Q: What chemical problem does this site on a Rhabdothermincola universal stress protein pose for a nanobody?

A: It mixes greasy and charged side chains across helices, strands and loops, so a binder must cover hydrophobic surface without stranding charges. The structures and binding effects here are computed, so treat them as plausible guesses rather than measurements.

Q: The target is: MNRVIVGVDGSDGSRAALRWAASEAERWGAPLVAVWAWEFSPLIVATNAPTEIEELSQAVAQRLRETLVEELGEDGADRVEAHVVEGTPVRALLDQAGADDLIVVGSRGYGGFKGALLGSVSQQVVHYAPCPVTVVRAAGR

The starting nanobody, numbered sequentially like the target, is: DVQLQESGGGLVQAGGSLRLSCAASGSTDGILLRGWWRQAPGKEREFVARINYKGSIKLADSVKGRFTISIDSAENTLALQMNRLKPEDTAVYYCFAFRGRIYWGQGTQVTVSS

Predicted starting complex, target first:
């Protein structure tokens, strides 16, 4: 196992996935890579000036750092290789991963509806990943 | 996850006023944008107003001077004050929040009769 790669979006599901991925990375002595994809939605573009878009990008990066600290503590967060990537979560995760990696995602995080077994991100990652994928359910679910 | 709940919609005569509210349940930490879109029957969803995390406000041209967007800091609720309403303002109004992705409310109906 080369690296553990986890998708993070601030949701409860992604936070559970982050905690599981951190434990797994530690168990194997593998690096942990956290990826936060943010979508450049036409709705966001239409309602913000270019300088405001840049500020939003910086704010997303700060939010990723805060999420890592909240879940893993300062020392844990310092050991994570963190990436903010513009694009879809699926593309961001698949572009990051190689065959010797492990991808970790929450079961539902990015817009899934209640009652669905898996959200669209986890379904597509499982289908197309070049490596093993772990899908983590939120605690108590 | 954030759940958004709109309130304050209803029927009002042209020239009247309504105030919409949007309450968030769950954590609101890290919300970067909040605002309103609306959708009239048979039309695409249309931007109305938004306020960002620094307090910067943008309004659609069609509502400038009539609508005001604000955040109630005591209750951390988003508000849309709608004055001098026109029949053209009739729509379902949706609250949204952006925190890495967009979260939508269920919508509240506003009907402006002539």
């Amino acid at each position: 196992m080369n690296r553990v790669i986890v998708g993070v979006d601030g949701s409860d599901g992604s936070r559970a996935a982050l905690r599981w991925a951190a434990s797994e990375a530690e168990r194997w002595g593998a690096p942990l890579v956290a990826v936060w994809a943010w979508e450049f939605s036409p709705l966001i573009v239409a309602t913000n000036a270019p300088t405001e878009i840049e500020e939003l990008s910086q704010a997303v990066a700060q939010r990723l750092r805060e999420t890592l600290v909240e879940e893993l503590g300062e020392d844990g967060a310092d050991r994570v290789e963190a990436h903010v990537v513009e694009g879809t979560p699926v593309r961001a995760l698949l572009d990051q991963a190689g065959a010797d990696d492990l991808i970790v995602v929450g079961s539902r995080g990015y817009g899934g509806f209640k009652g669905a077994l898996l959200g669209s991100v986890s379904q597509q990652v499982v289908h197309y990943a070049p490596c093993p994928v772990t899908v983590v359910r939120a605690a108590g679910r | 996850d954030v759940q958004l709940q709109e309130s304050g919609g209803g029927l009002v005569q042209a020239g009247g006023s309504l105030r919409l509210s949007c309450a968030a349940s769950g954590s609101t930490d890290g919300i970067l944008l909040r605002g309103w879109w609306r959708q009239a029957p048979g039309k695409e969803r249309e931007f109305v107003a938004r306020i960002n995390y620094k307090g910067s406000i943008k309004l659609a041209d069609s509502v400038k001077g009539r609508f005001t967007i604000s955040i109630d800091s005591a209750e951390n609720t988003l508000a849309l004050q709608m004055n001098r309403l026109k029949p053209e303002d009739t729509a379902v109004y949706y609250c949204f929040a952006f925190r890495g992705r967009i979260y939508w409310g269920q919508g509240t109906q506003v009907t402006v009769s002539s």

Good or bad for binding: the nanobody edits N52T and G100F?

A: Neither, by prediction. T52 in CDR2 has no steady partner. F100 in CDR3 packs against target W38 and forms a backbone hydrogen bond with E39, while binder R50 loses its bond to the target's T47 backbone. The start remains the running best.

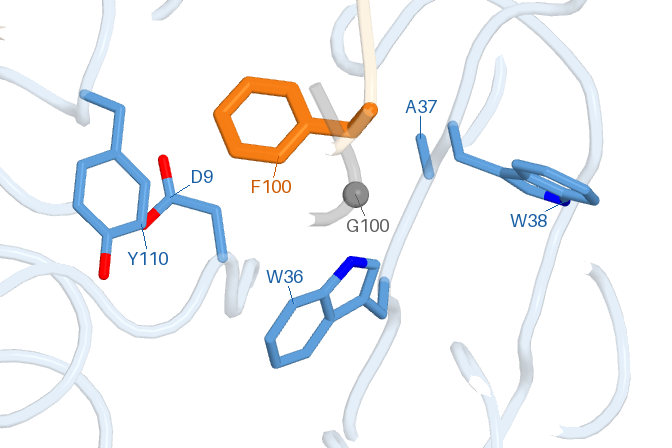
G100F near target W36 and W38, with the old side chain gray, the new one orange and target residues blue. Here and below, any dashes link polar atoms that lie close in one sampled model; the text follows the consensus of the predictions, so the two can differ.

Q: How do K58Y and R101I look for binding?

A: Unremarkable, with predicted binding about unchanged. Y58 rests on target T47 as lysine did, while I101 only grazes target Y110, where arginine packed. Neither positive charge seems essential, and neither edit is kept.

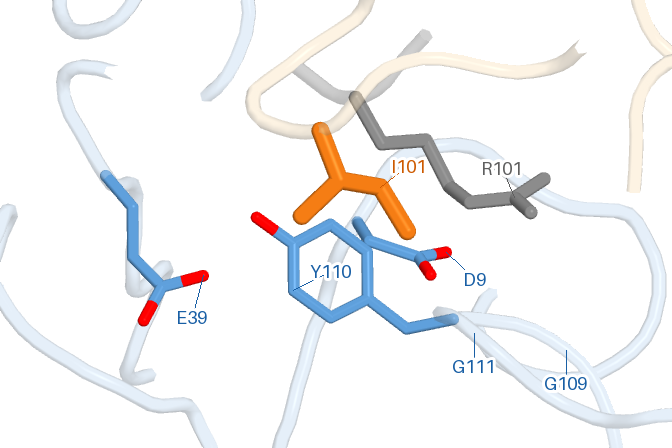
R101I near target E39 and Y110.

Q: Could F98Y and R99H cost the binder some grip?

A: No, the modelled grip stays much the same, and neither is adopted. Y98 keeps the ring against target W38 and I44 and adds a hydrogen bond to the E39 backbone. H99, like arginine, merely brushes target D9.

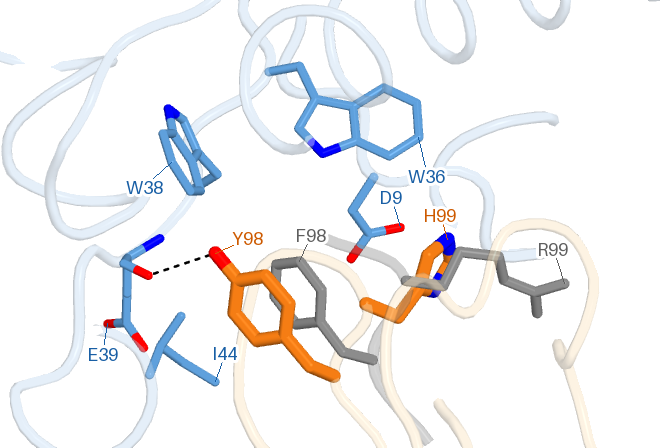
F98Y and R99H near target D9, W38 and I44.

Q: Good or bad for binding: L32N and R99L?

A: Bad, by prediction, with no reliable pose. L32 in CDR1 lay against target L56 and A59, a greasy patch that polar asparagine probably suits poorly, though R99L may contribute.

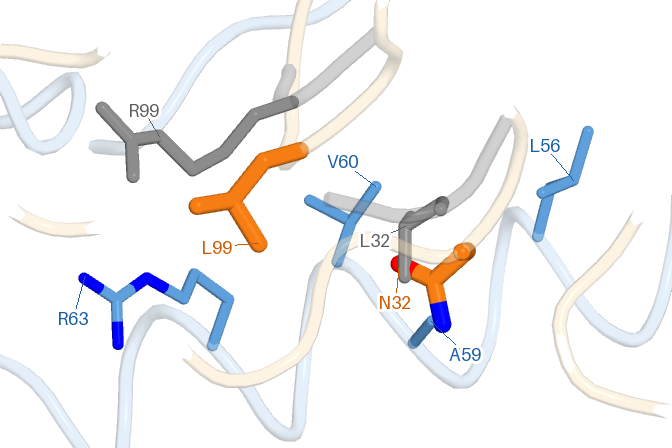
L32N and R99L, with target L56, A59 and R63.

Q: How do L32A, Y53K and I102H look?

A: Poor; predicted binding deteriorates and the pose is uncertain. Binder L32 and Y53 covered target L56, and I102 covered target L43. Each edit shrinks a hydrophobic contact or makes it polar, so any could be responsible.

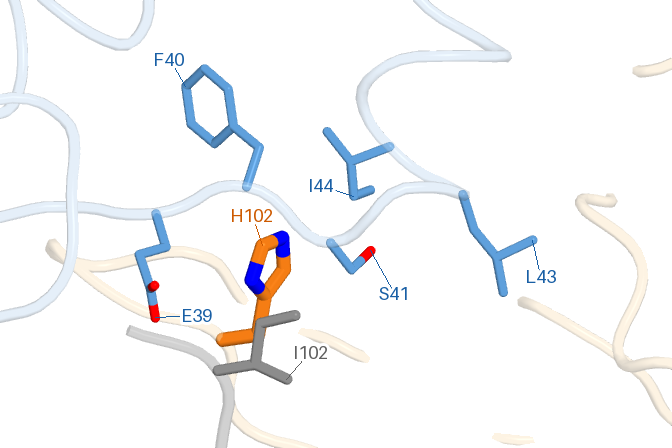
I102H, with target L43 and I44.

Q: Could R50H and Y53K cost some grip?

A: Yes, the expected grip loosens, and no dependable pose emerges. R50 in CDR2 formed a salt bridge with target E52 and hydrogen bonds with T47 and N48. Shorter, mostly neutral histidine is unlikely to replace these, but Y53K again confounds the comparison.

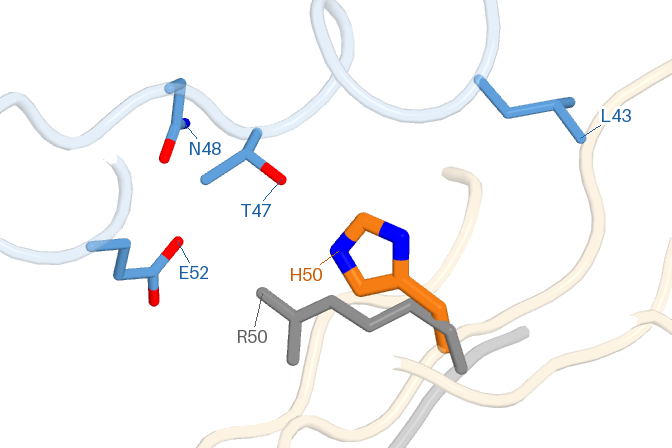
R50H, with target T47, N48 and E52.

Q: Good or bad: R50T and R101K?

A: Bad, the prediction says, with placement uncertain. R101K keeps its charge at a position that tolerated isoleucine, so threonine's inability to bridge to target E52 is the likelier cause.

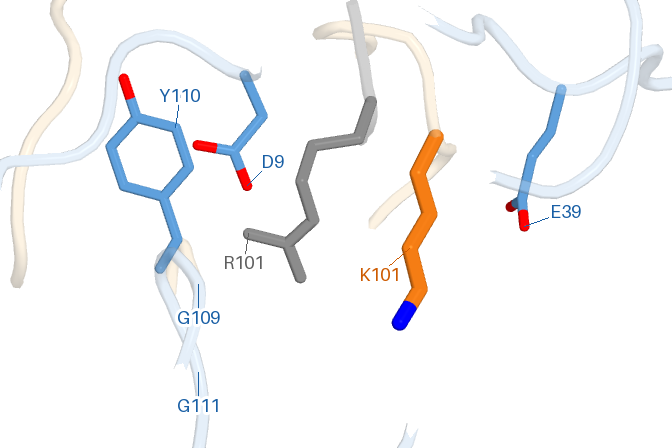
R101K, with target E39 and Y110.

Q: How do D29Q, S56K and F98Y look?

A: Unremarkable; computed binding holds about level. Q29 skims target R15, K56 gives up serine's hydrogen bond to target E52, and Y98 bonds to target W38 and the E39 backbone. Gains and losses may cancel, and the start still stands.

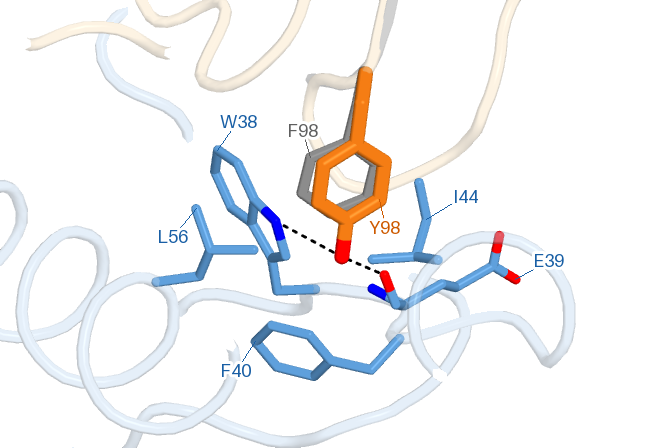
F98Y near target W38, E39 and I44, with the old binder laid onto the new pose.

Q: Could S27Q and T28V cost some grip?

A: No, the predicted grip tightens. Neither original CDR1 residue had a steady contact; the longer Q27 now reaches target S11, while V28 stays free. Binder R99 also bonds to the target's D9 backbone, and framework W37 packs against target T47. Both edits enter the running best.

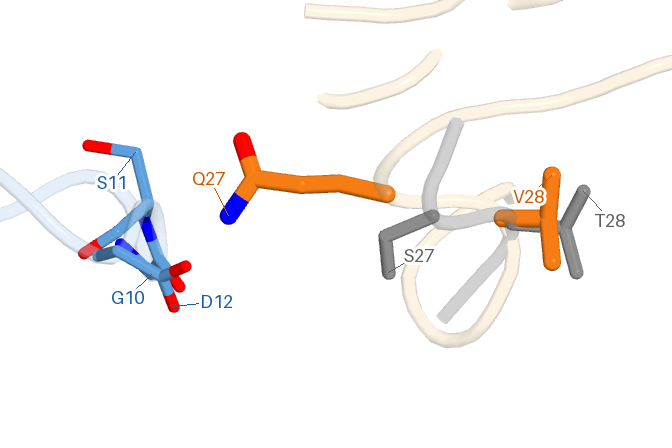
S27Q and T28V near target S11, with the old binder laid onto the new pose.

Q: Good or bad: R50Y, R99D and R101Y?

A: Very bad, by prediction, leaving no trustworthy pose. Three arginines go, including the partner of target E52, and aspartate lands where R99 met target D9. Losing positive charge beside these acids may explain it.

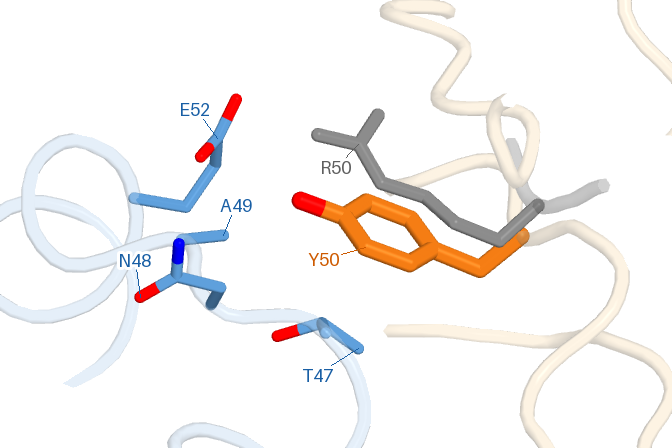
R50Y, with target T47, N48 and E52.

Q: How do R50P, S56T and F98D look?

A: Very poor; modelled binding deteriorates sharply, without a settled pose. Proline removes R50's polar bonds and may distort its strand, while aspartate replaces the ring against target W38 and I44. S56, by now only grazing target E52, seems a lesser suspect.

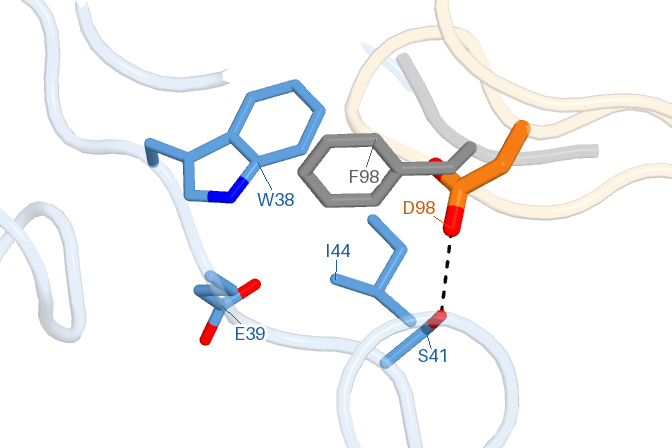
F98D, with target W38 and I44.

Q: Could G30F and L33M cost some grip?

A: No, the expected grip tightens, and both join the running best. F30 lays a ring against target W36 and R63, where glycine hardly touched R63. M33 packs against target I44 and N48, which leucine was only brushing. Either could supply the gain.

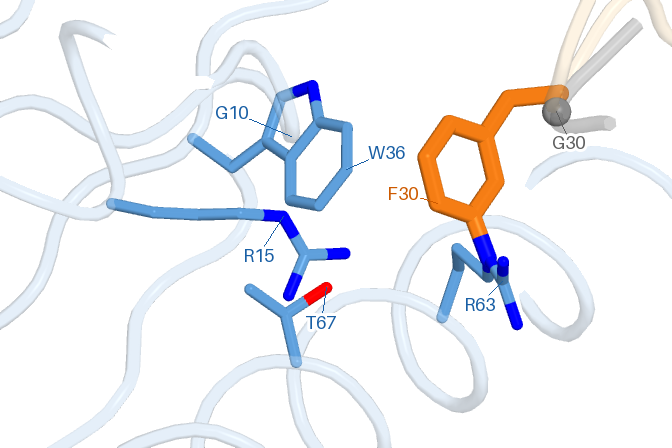
G30F near target W36 and R63.

Q: Good or bad: V28Y, M33L and R99Y?

A: Good, by prediction, and all three are carried forward. Y99 keeps the bond to the target's D9 backbone, adds packing on W38, and removes a positive charge that sat near target R63. The restored L33 meets target I44 and L56, while Y28 has no steady partner. Binder D29 gains a salt bridge to target R15, though F30 leaves target W36 and R50 releases the T47 backbone.

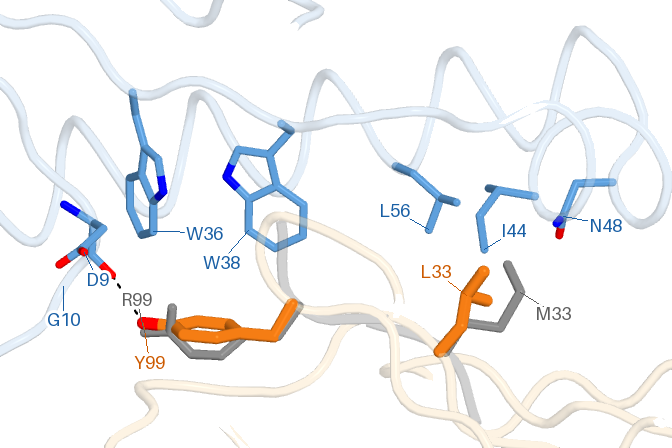
R99Y and M33L near target D9, W38, I44 and L56.

Q: How do R101I and I102Q look?

A: Very poor; predicted binding falls steeply. I101 loses packing on target E39, and Q102 trades target L43 and I44 for a hydrogen bond to S41. Binder Y99 also loses its contacts. R101I was tolerated in an earlier candidate, which suggests that uncovering the greasy pair matters more.

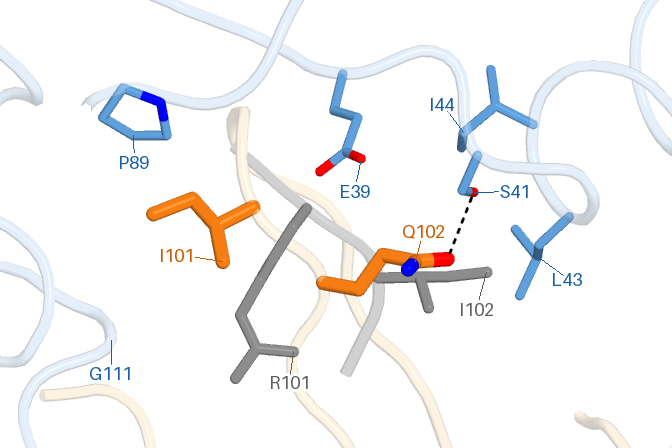
I102Q and R101I near target E39, S41, L43 and I44.

Q: Could F30L, L32I and L33M cost some grip?

A: Yes, the modelled grip loosens greatly, and the pose becomes unreliable. F30 lay on target R63, L32 on W38, L56 and V60, and L33 on I44 and L56. All remain hydrophobic, so shape probably matters. M33 featured in an earlier gain, pointing tentatively to the other edits.

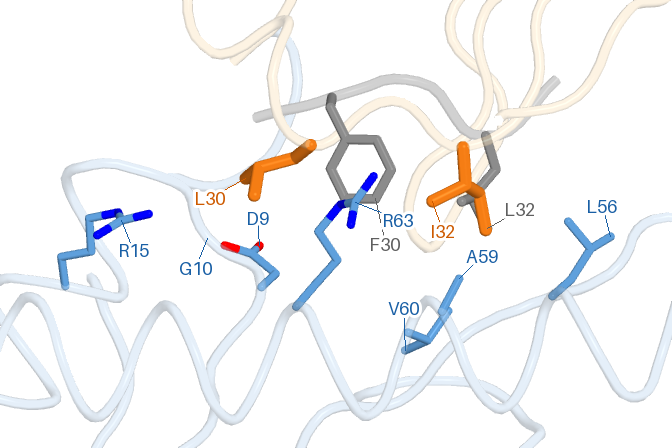
L32I and F30L, with target L56, V60 and R63.

Q: Good or bad: F30R and F98I?

A: Very bad, by prediction, with no convincing pose. R30 would bring like charge toward target R63, and isoleucine may be too small to replace a ring spanning target W38, E39, F40 and I44.

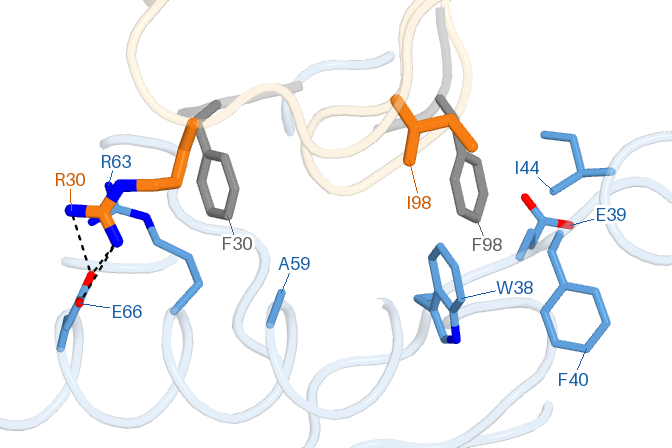
F98I and F30R, with target W38, I44 and R63.

Q: How do Y53F and G100S look?

A: Poor; computed binding deteriorates. F53 still covers target L56 and A59, and S100 keeps the backbone bond to target E39, so local contacts don't explain it. Elsewhere, contacts come and go, with binder F30 leaving target R63 and Y99 leaving W38.

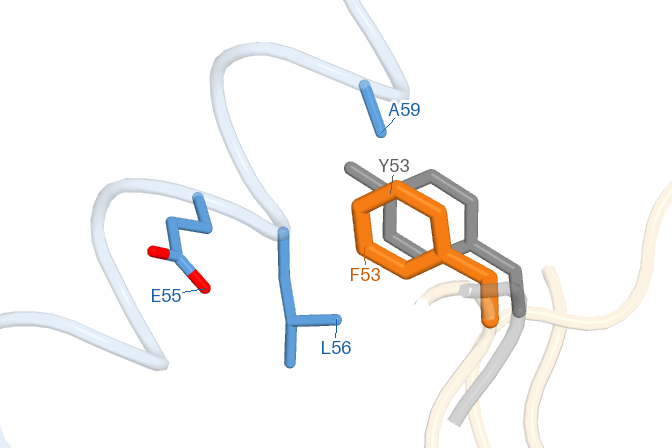
Y53F near target E55, L56 and A59.

Q: Could L32Y and F98D cost some grip?

A: Yes, the predicted grip loosens severely. Bulkier Y32 touches target A59 and V60 but no longer W38 or L56, and charged D98 scarcely meets target W38 and I44. Binder L33 loses its packing too. New hydrogen bonds from CDR2 apparently cannot compensate.

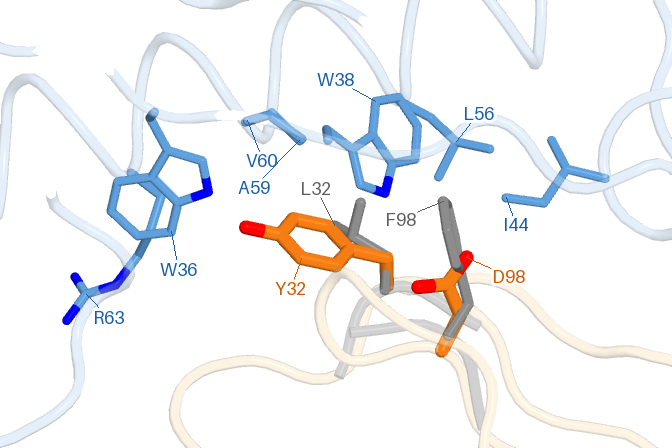
L32Y and F98D near target W38, I44, L56 and V60.

Q: Which design comes out best overall?

A: The one carrying S27Q, T28Y, G30F and R99Y, predicted to bind far better than the start, with a confidently modelled interface.

Its sequence is: DVQLQESGGGLVQAGGSLRLSCAASGQYDFILLRGWWRQAPGKEREFVARINYKGSIKLADSVKGRFTISIDSAENTLALQMNRLKPEDTAVYYCFAFYGRIYWGQGTQVTVSS

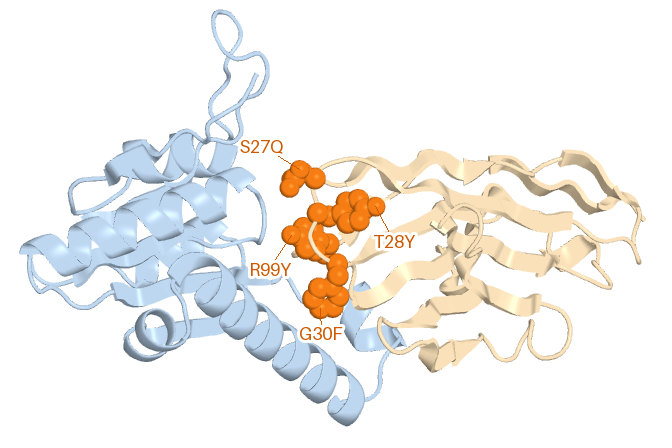
The final complex, with the target pale blue, the binder pale orange and side chains that differ from the start as orange spheres.

Q: What does this target want from a binder?

A: The predictions favor a closely fitted hydrophobic face: leucines at binder positions 32 and 33 around target L56, an aromatic ring at 98 against target W38 and I44, and I102 with framework W37 and W104 over target L43. Binder Y53 adds cover on target L56 and A59. Around that face, they favor R50 paired with target E52, D29 with R15 and R63, F30 against R63, Y99 against W38, and Q27 reaching S11.

They disfavor replacing R50, putting polar or charged groups on the greasy patches, and reshaping position 32; extra hydrogen bonds do not appear to make up for lost packing. Because the edits come in groups, each single-position preference remains an inference.